A helical minibinder against a HicA family toxin

The surface that the binder covered was made of β-strands, their connecting loops and an adjoining helix, and it mixed exposed hydrophobic side chains with arginines and aspartates. It belonged to a type II toxin-antitoxin system HicA family toxin from Calditrichota.

The target sequence was: MPESAVTRIPRIEHRKVLKAFRALGYSEDLNTPDITVLRQNAFPFRRITIPNNPAISTELIRLYLLDLKIDFEVFYNFLEAEKP

The starting binder, 93 residues long, was: MKRLIKKFERNLNKLIKKVKKGTASKMDYFIVFMLAQKVFNKASEAISEKKAKKLSKKAGKFLRALGKRPLNIKKLKKAAKEFLDLTEKFLNQ

Backbone model:
């Protein structure tokens, strides 16, 4: 949502985060009790480490997206595609 | 890049010391996971696809070693060295 009035979501459910990244071309590389590592399916094969908390801080997601050079609005569009 | 690699090495050494003392926390592990991924991600953007694929395998080997319980310190150190040596080799080509 590219508008200034966008409602800030403080946390995003872990399942939705994984699903959004899978839609962005990532797949599970490693799963431990504490973390899940996702790996980009294509070059440059970037990785992201996601804690296995039930809900993931949006602030942490923003840091991941900055590192991966993914627009925040693009990520949110994949999250909102889950809406019925 | 040099600063990121130094930060990764410092935090890996800190984790290993805490593991030996039995005081390592989940956060100590998480920081090392994150730094390893950052080193790989930055390096992979600067190198060819073929080199990035090779480096990805070394990064994966390190991450798997880091995720094993109980932690095998010898294997973890060896995997870290292989990952960083290949990173520096590819960045200097």
């Amino acid at each position: 949502m590219p508008e200034s009035a966008v409602t800030r979501i403080p946390r995003i459910e872990h399942r939705k985060v994984l699903k959004a990244f899978r839609a962005l071309g990532y797949s599970e590389d490693l799963n431990t009790p504490d973390i899940t590592v996702l790996r980009q399916n294509a070059f440059p094969f970037r990785r992201i480490t996601i804690p296995n908390n039930p809900a993931i801080s949006t602030e942490l997601i923003r840091l991941y997206l900055l590192d991966l050079k993914i627009d925040f609005e693009v990520f949110y569009n994949f999250l909102e595609a889950e809406k019925p | 890049m040099k600063r990121l690699i130094k930060k990764f090495e410092r935090n890996l050494n800190k984790l290993i010391k805490k593991v030996k003392k039995g005081t390592a926390s989940k956060m100590d592990y998480f920081i090392v996971f994150m730094l390893a991924q950052k080193v790989f991600n930055k390096a992979s953007e600067a190198i060819s696809e073929k080199k990035a694929k090779k480096l990805s395998k070394k990064a994966g080997k390190f991450l798997r070693a880091l995720g094993k319980r109980p932690l095998n310190i010898k294997k973890l150190k060896k995997a870290a060295k292989e990952f960083l040596d290949l990173t520096e080799k590819f960045l200097n080509q």

The binder's second helix ran along the target strand carrying R47, I48 and T49, while its third helix met target F43, F45, R39 and R47. Nothing was measured in a lab: the structures were predicted, and each effect was judged from the modelled interface. Each variant was made from the running best and compared with it.

The run began with F to R at position 30, in the binder's second helix, where the phenylalanine lay against target T49 and P51. Predicted affinity fell sharply. The variant could not be placed reliably on the target, leaving no contacts to inspect. Proline and the methyl of threonine offer a nonpolar surface, which probably suited a flat ring better than a flexible, charged chain.

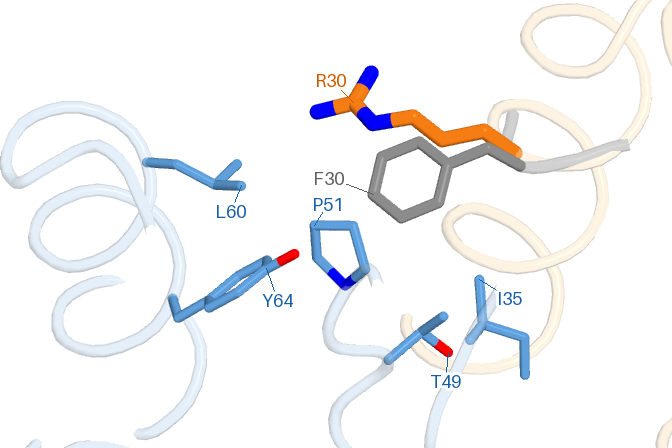
F to R at position 30, overlaid on the earlier pose near target T49 and P51, with the old side chain gray, the new one orange and target residues blue. Here and below, any dashes link polar atoms that lie close in one sampled model; the text goes by what most predictions agree on, which may be fewer bonds.

Next came Q to Y at position 37. This binder glutamine rested on target R47 and I48 and hydrogen-bonded to T49 and the backbone of I48 and T49. The edit was predicted to destabilize the complex severely, and no dependable pose emerged. Tyrosine may have been too long for a site so close to the strand, with its hydroxyl too far out to replace those bonds.

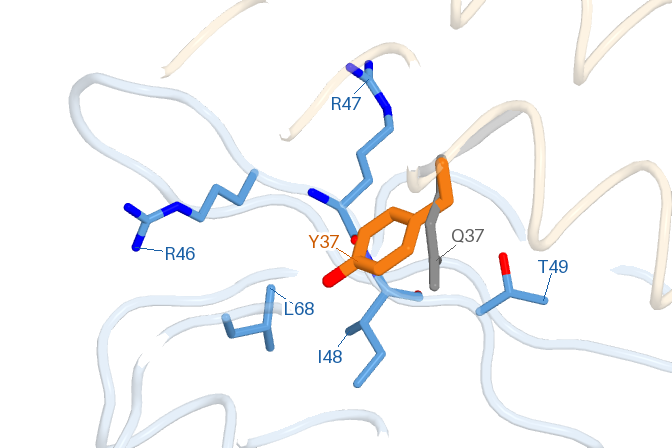
Q to Y at position 37, overlaid on the earlier pose beside target R47, I48 and T49.

Another variant put F to H at position 30, again replacing the ring over target T49 and P51. Computed binding went far down. The binder's placement was uncertain, but taken with the arginine result, this suggested that the patch needed a hydrophobic partner and that a smaller, polar ring would not do.

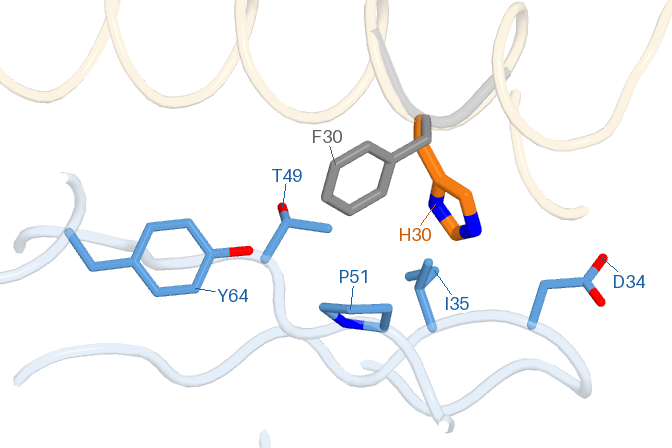
F to H at position 30, overlaid on the earlier pose near target I35, T49 and P51.

S to Y at position 44 replaced a binder serine that sat against target P44 and hydrogen-bonded to its backbone. Predicted affinity dropped steeply, with no trustworthy model of the complex. A serine reaches a backbone only at close range, so there was probably little room for tyrosine.

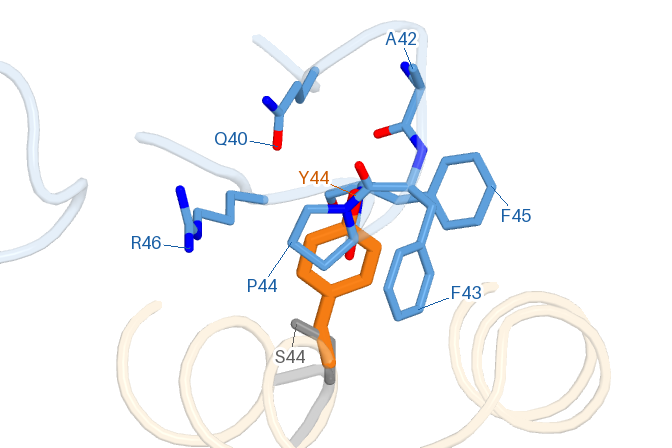
S to Y at position 44, overlaid on the earlier pose beside target F43, P44 and F45.

With F to L at position 40, the edit fell on a binder ring that leaned on target F45. It was predicted to destabilize the complex greatly, and the pose became unreliable. Leucine kept the hydrophobic character, so the missing ingredient may have been the reach and flat face of an aromatic ring.

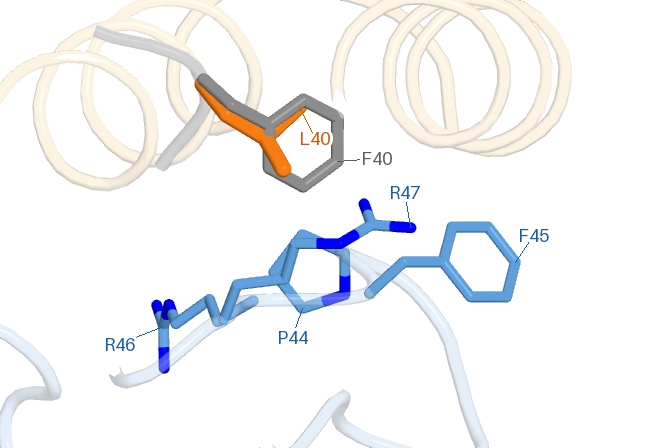
F to L at position 40, overlaid on the earlier pose near target F45.

N to D at position 41 changed an asparagine that lay against target R46 and hydrogen-bonded to the backbone of R47. Computed binding went down by a wide margin. The aspartate formed a salt bridge with R47, but the backbone bond disappeared. Binder S44 also stopped resting on target P44, binder E45 stopped resting on target R46, and binder S56 lost its bond to target R39. An amide can donate a hydrogen bond where a carboxylate cannot, and that bond may have held the helix in register.

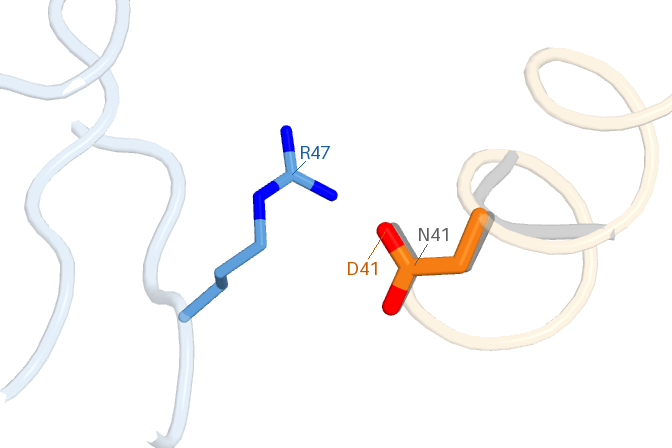
N to D at position 41 with target R47, the old binder overlaid on the new pose.

In the third helix, E to N at position 49 shortened a glutamate that lay across target F43 and F45. The fall in predicted affinity was large, and the model found no convincing arrangement. The glutamate's methylene groups may have helped cover those rings, although the loss of charge or asparagine's poorer fit in helices could also have mattered.

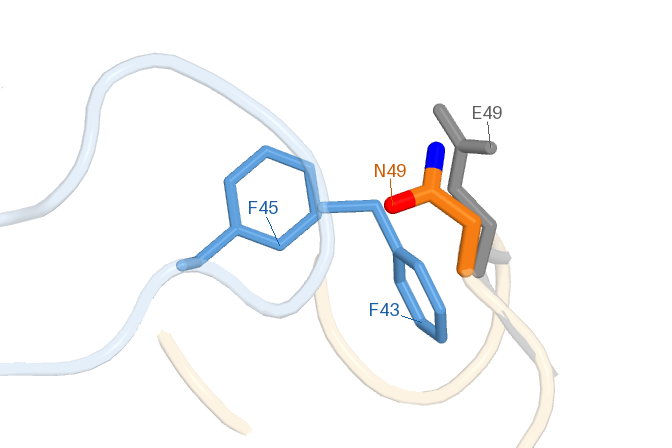
E to N at position 49, overlaid on the earlier pose near target F43 and F45.

Farther along that helix came G to K at position 67, where the glycine only grazed target T32. This edit was predicted to be strongly destabilizing, and it left the binder's position in doubt. A long, charged side chain probably could not fit where the helix passed so near the target.

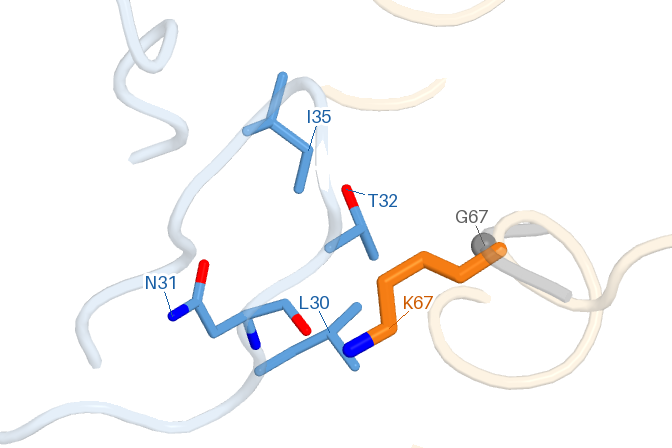
G to K at position 67, overlaid on the earlier pose near target L30, N31 and T32.

G to A at position 67 instead added just a methyl group to the glycine near target T32. Predicted affinity rose, and this variant became the running best. The alanine settled against target L30, while binder Q37 lost its bond to the target's I48 backbone and binder E45 no longer rested on target R46. The methyl likely filled a gap too small for lysine, and alanine may also have steadied the helix.

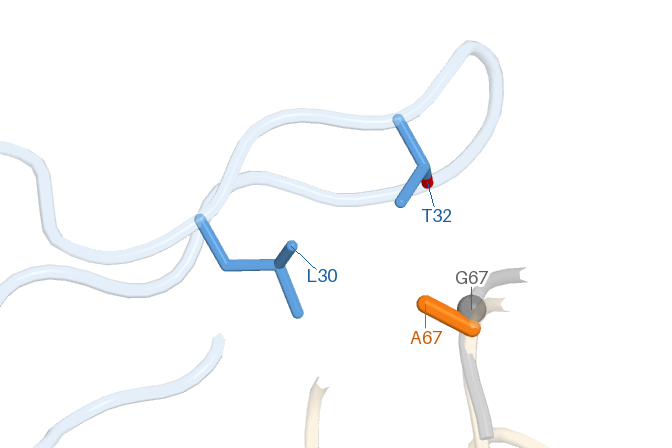
G to A at position 67, with target L30 and T32.

With A67 now in the binder, K to R at position 38 replaced a lysine that formed a salt bridge with target D67. Computed binding stayed about level, so lysine was retained. The arginine made only glancing contact with D67, and binder E45 lost its salt bridge to target K69. These ion pairs apparently contributed little, as is common where water competes for the charges.

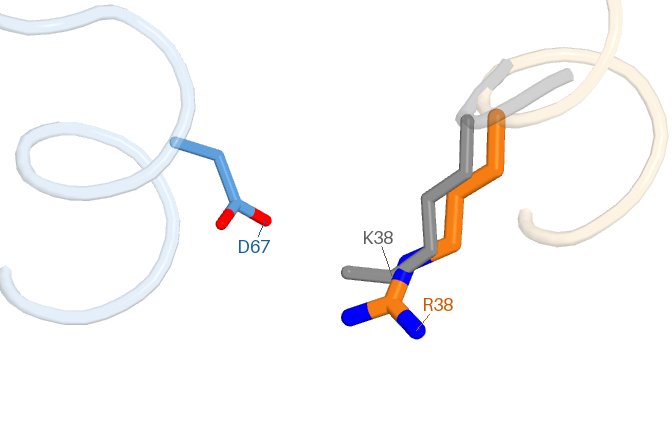
K to R at position 38, with target D67.

R to N at position 64 altered a third-helix arginine that merely brushed target D29 and L30. Predicted affinity fell a long way. The asparagine still grazed L30, but binder F33 came off target T49 and binder K38 lost its bridge to target D67. The slight local contacts did not explain so large an effect, though a longer-range attraction to D29 or support for the helix might have been lost.

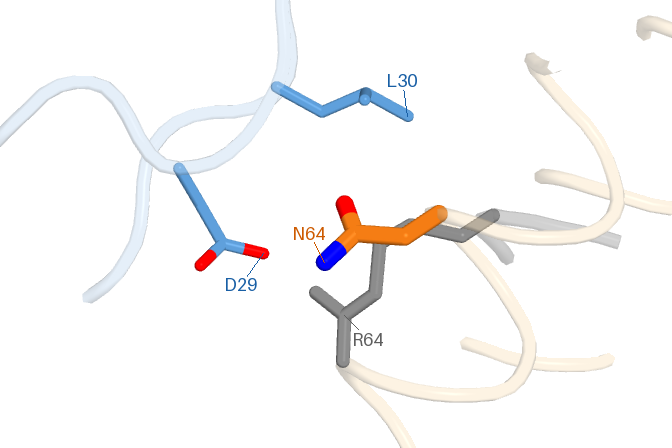
R to N at position 64, with target D29 and L30.

Then came S to D at position 56. The binder serine hydrogen-bonded to target R39 and R47, and its backbone also bonded to R47. The edit was predicted to stabilize the complex and was carried forward. The aspartate formed salt bridges with both arginines and lay against target F45, which binder E49 no longer covered. A carboxylate probably complemented this positive patch better than a neutral hydroxyl. Unlike the aspartate at position 41, it took the place of bonds to charged side chains, which it was well equipped to make.

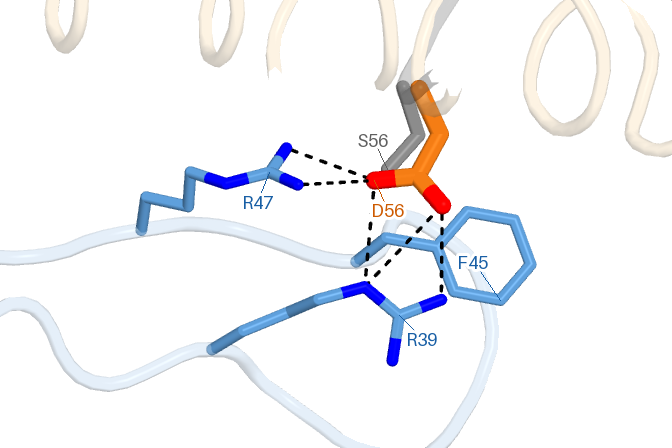
S to D at position 56, with target R39, F45 and R47.

On the running best, now carrying A67 and D56, L to F at position 63 enlarged a leucine that lightly touched target D29, L30, V37 and R47. Predicted affinity hardly moved, and leucine stayed. The ring did rest on R47, but that contact seemed to offer no net advantage over the leucine's.

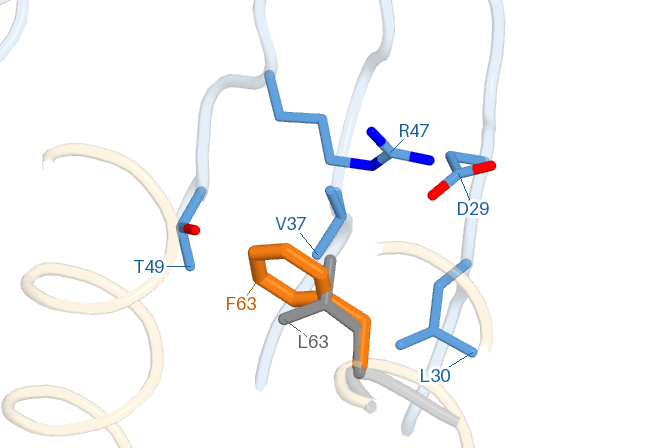
L to F at position 63, with target D29, L30, V37 and R47.

R to K at position 10 lay in the binder's first helix, where the arginine had no consistent contact with the target. Computed binding was essentially unchanged, and the edit was not kept. The lysine also stayed clear of the target, and it preserved the charge, so there was little reason for a difference.

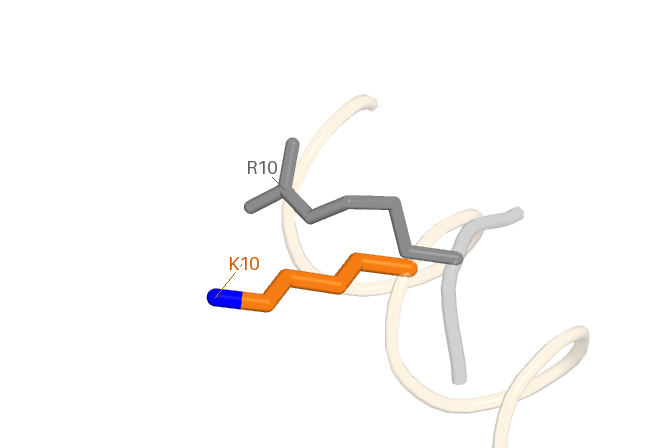
R to K at position 10, with no target residue near enough to draw.

K to S at position 26 removed a binder lysine that lay against target D34 and formed a salt bridge with it. The edit was predicted to leave the stability of the complex much as it was, and the running best stood. Serine scarcely reached D34, suggesting that this ion pair at the rim was dispensable.

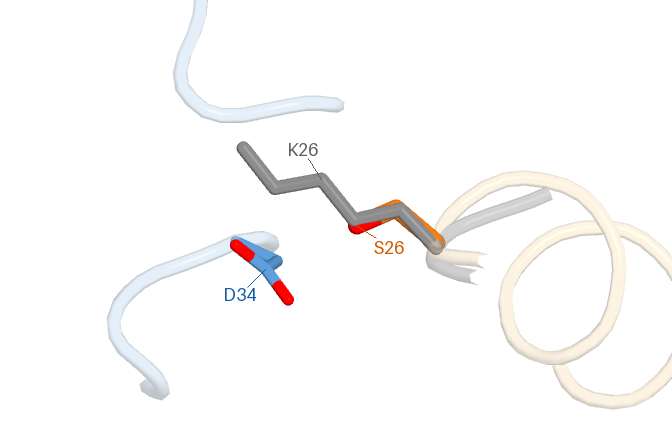
K to S at position 26, with target D34.

Q to H at position 37 replaced the glutamine that, in the running best, rested on target R47 and I48 and hydrogen-bonded to T49 and its backbone. Computed binding went up, making this the new running best. Histidine gave up the backbone bond but kept the other bond to T49, and its ring nestled against target V37, R47, I48 and T49. It probably added packing while holding a polar atom at about glutamine's reach, which the longer tyrosine could not do.

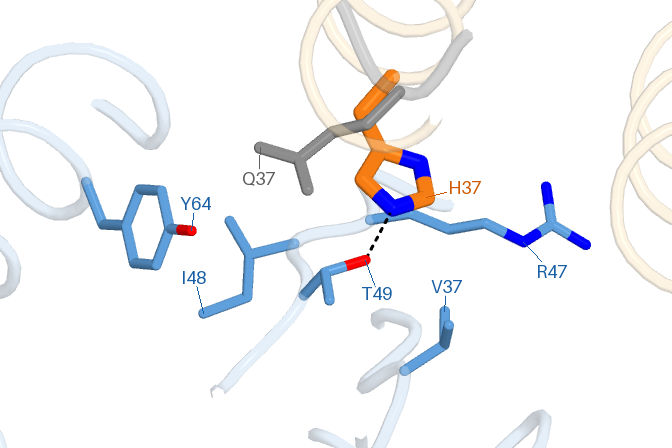
Q to H at position 37, with target V37, R47, I48 and T49.

S to I at position 48 changed a serine in a binder loop that just skimmed target F43. Predicted affinity was about the same, so serine remained. Isoleucine came no more firmly into contact with F43, and its extra hydrophobic surface presumably went unused.

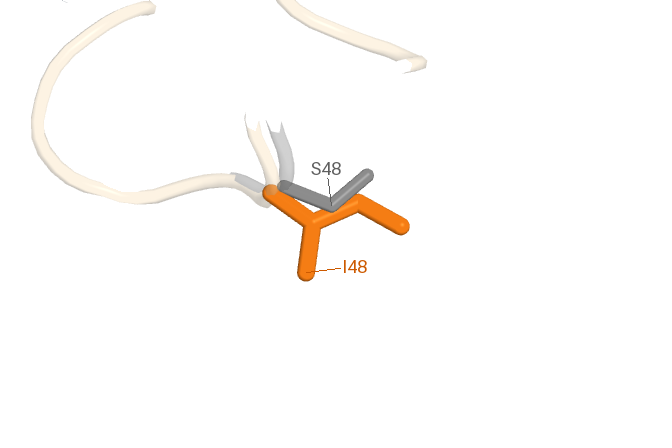
S to I at position 48, with no target residue near enough to draw.

The best design overall combined G to A at position 67, S to D at position 56 and Q to H at position 37. Its predicted binding was far stronger than that of the start, and its interface was modelled with confidence.

Its sequence was: MKRLIKKFERNLNKLIKKVKKGTASKMDYFIVFMLAHKVFNKASEAISEKKAKKLDKKAGKFLRALAKRPLNIKKLKKAAKEFLDLTEKFLNQ

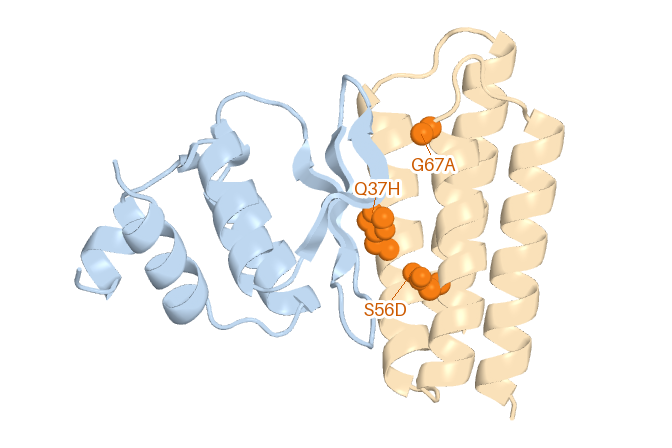
The whole final complex, with the target pale blue, the binder pale orange and side chains that differ from the start as orange spheres.

For this target, the predictions favored a close fit along the R47 to T49 strand, flanked by hydrophobic cover. On the binder, that meant phenylalanine at position 30 over target T49 and P51, phenylalanine at 40 against target F45, and glutamate at 49 reaching target F43. Binder F33, A52 and K53 added packing but were never varied. Against the strand, the preferred residues were a compact hydrogen-bonding ring at 37, histidine, and a neutral amide at 41, with a small serine at 44 beside target P44. The third helix did best with aspartate at 56 facing target R39 and R47, alanine at 67 against target L30, and arginine kept at 64 for reasons that remained unclear.

The predictions argued against polar residues at binder position 30, tyrosine at 37 or 44, leucine at 40, asparagine at 49 or 64, and lysine at 67. They also disfavored trading the backbone hydrogen bond at 41 for a salt bridge. The edits tried at 10, 26, 38, 48 and 63 made little computed difference, so the fit of the central side chains appeared to count for more than ion pairs at the rim.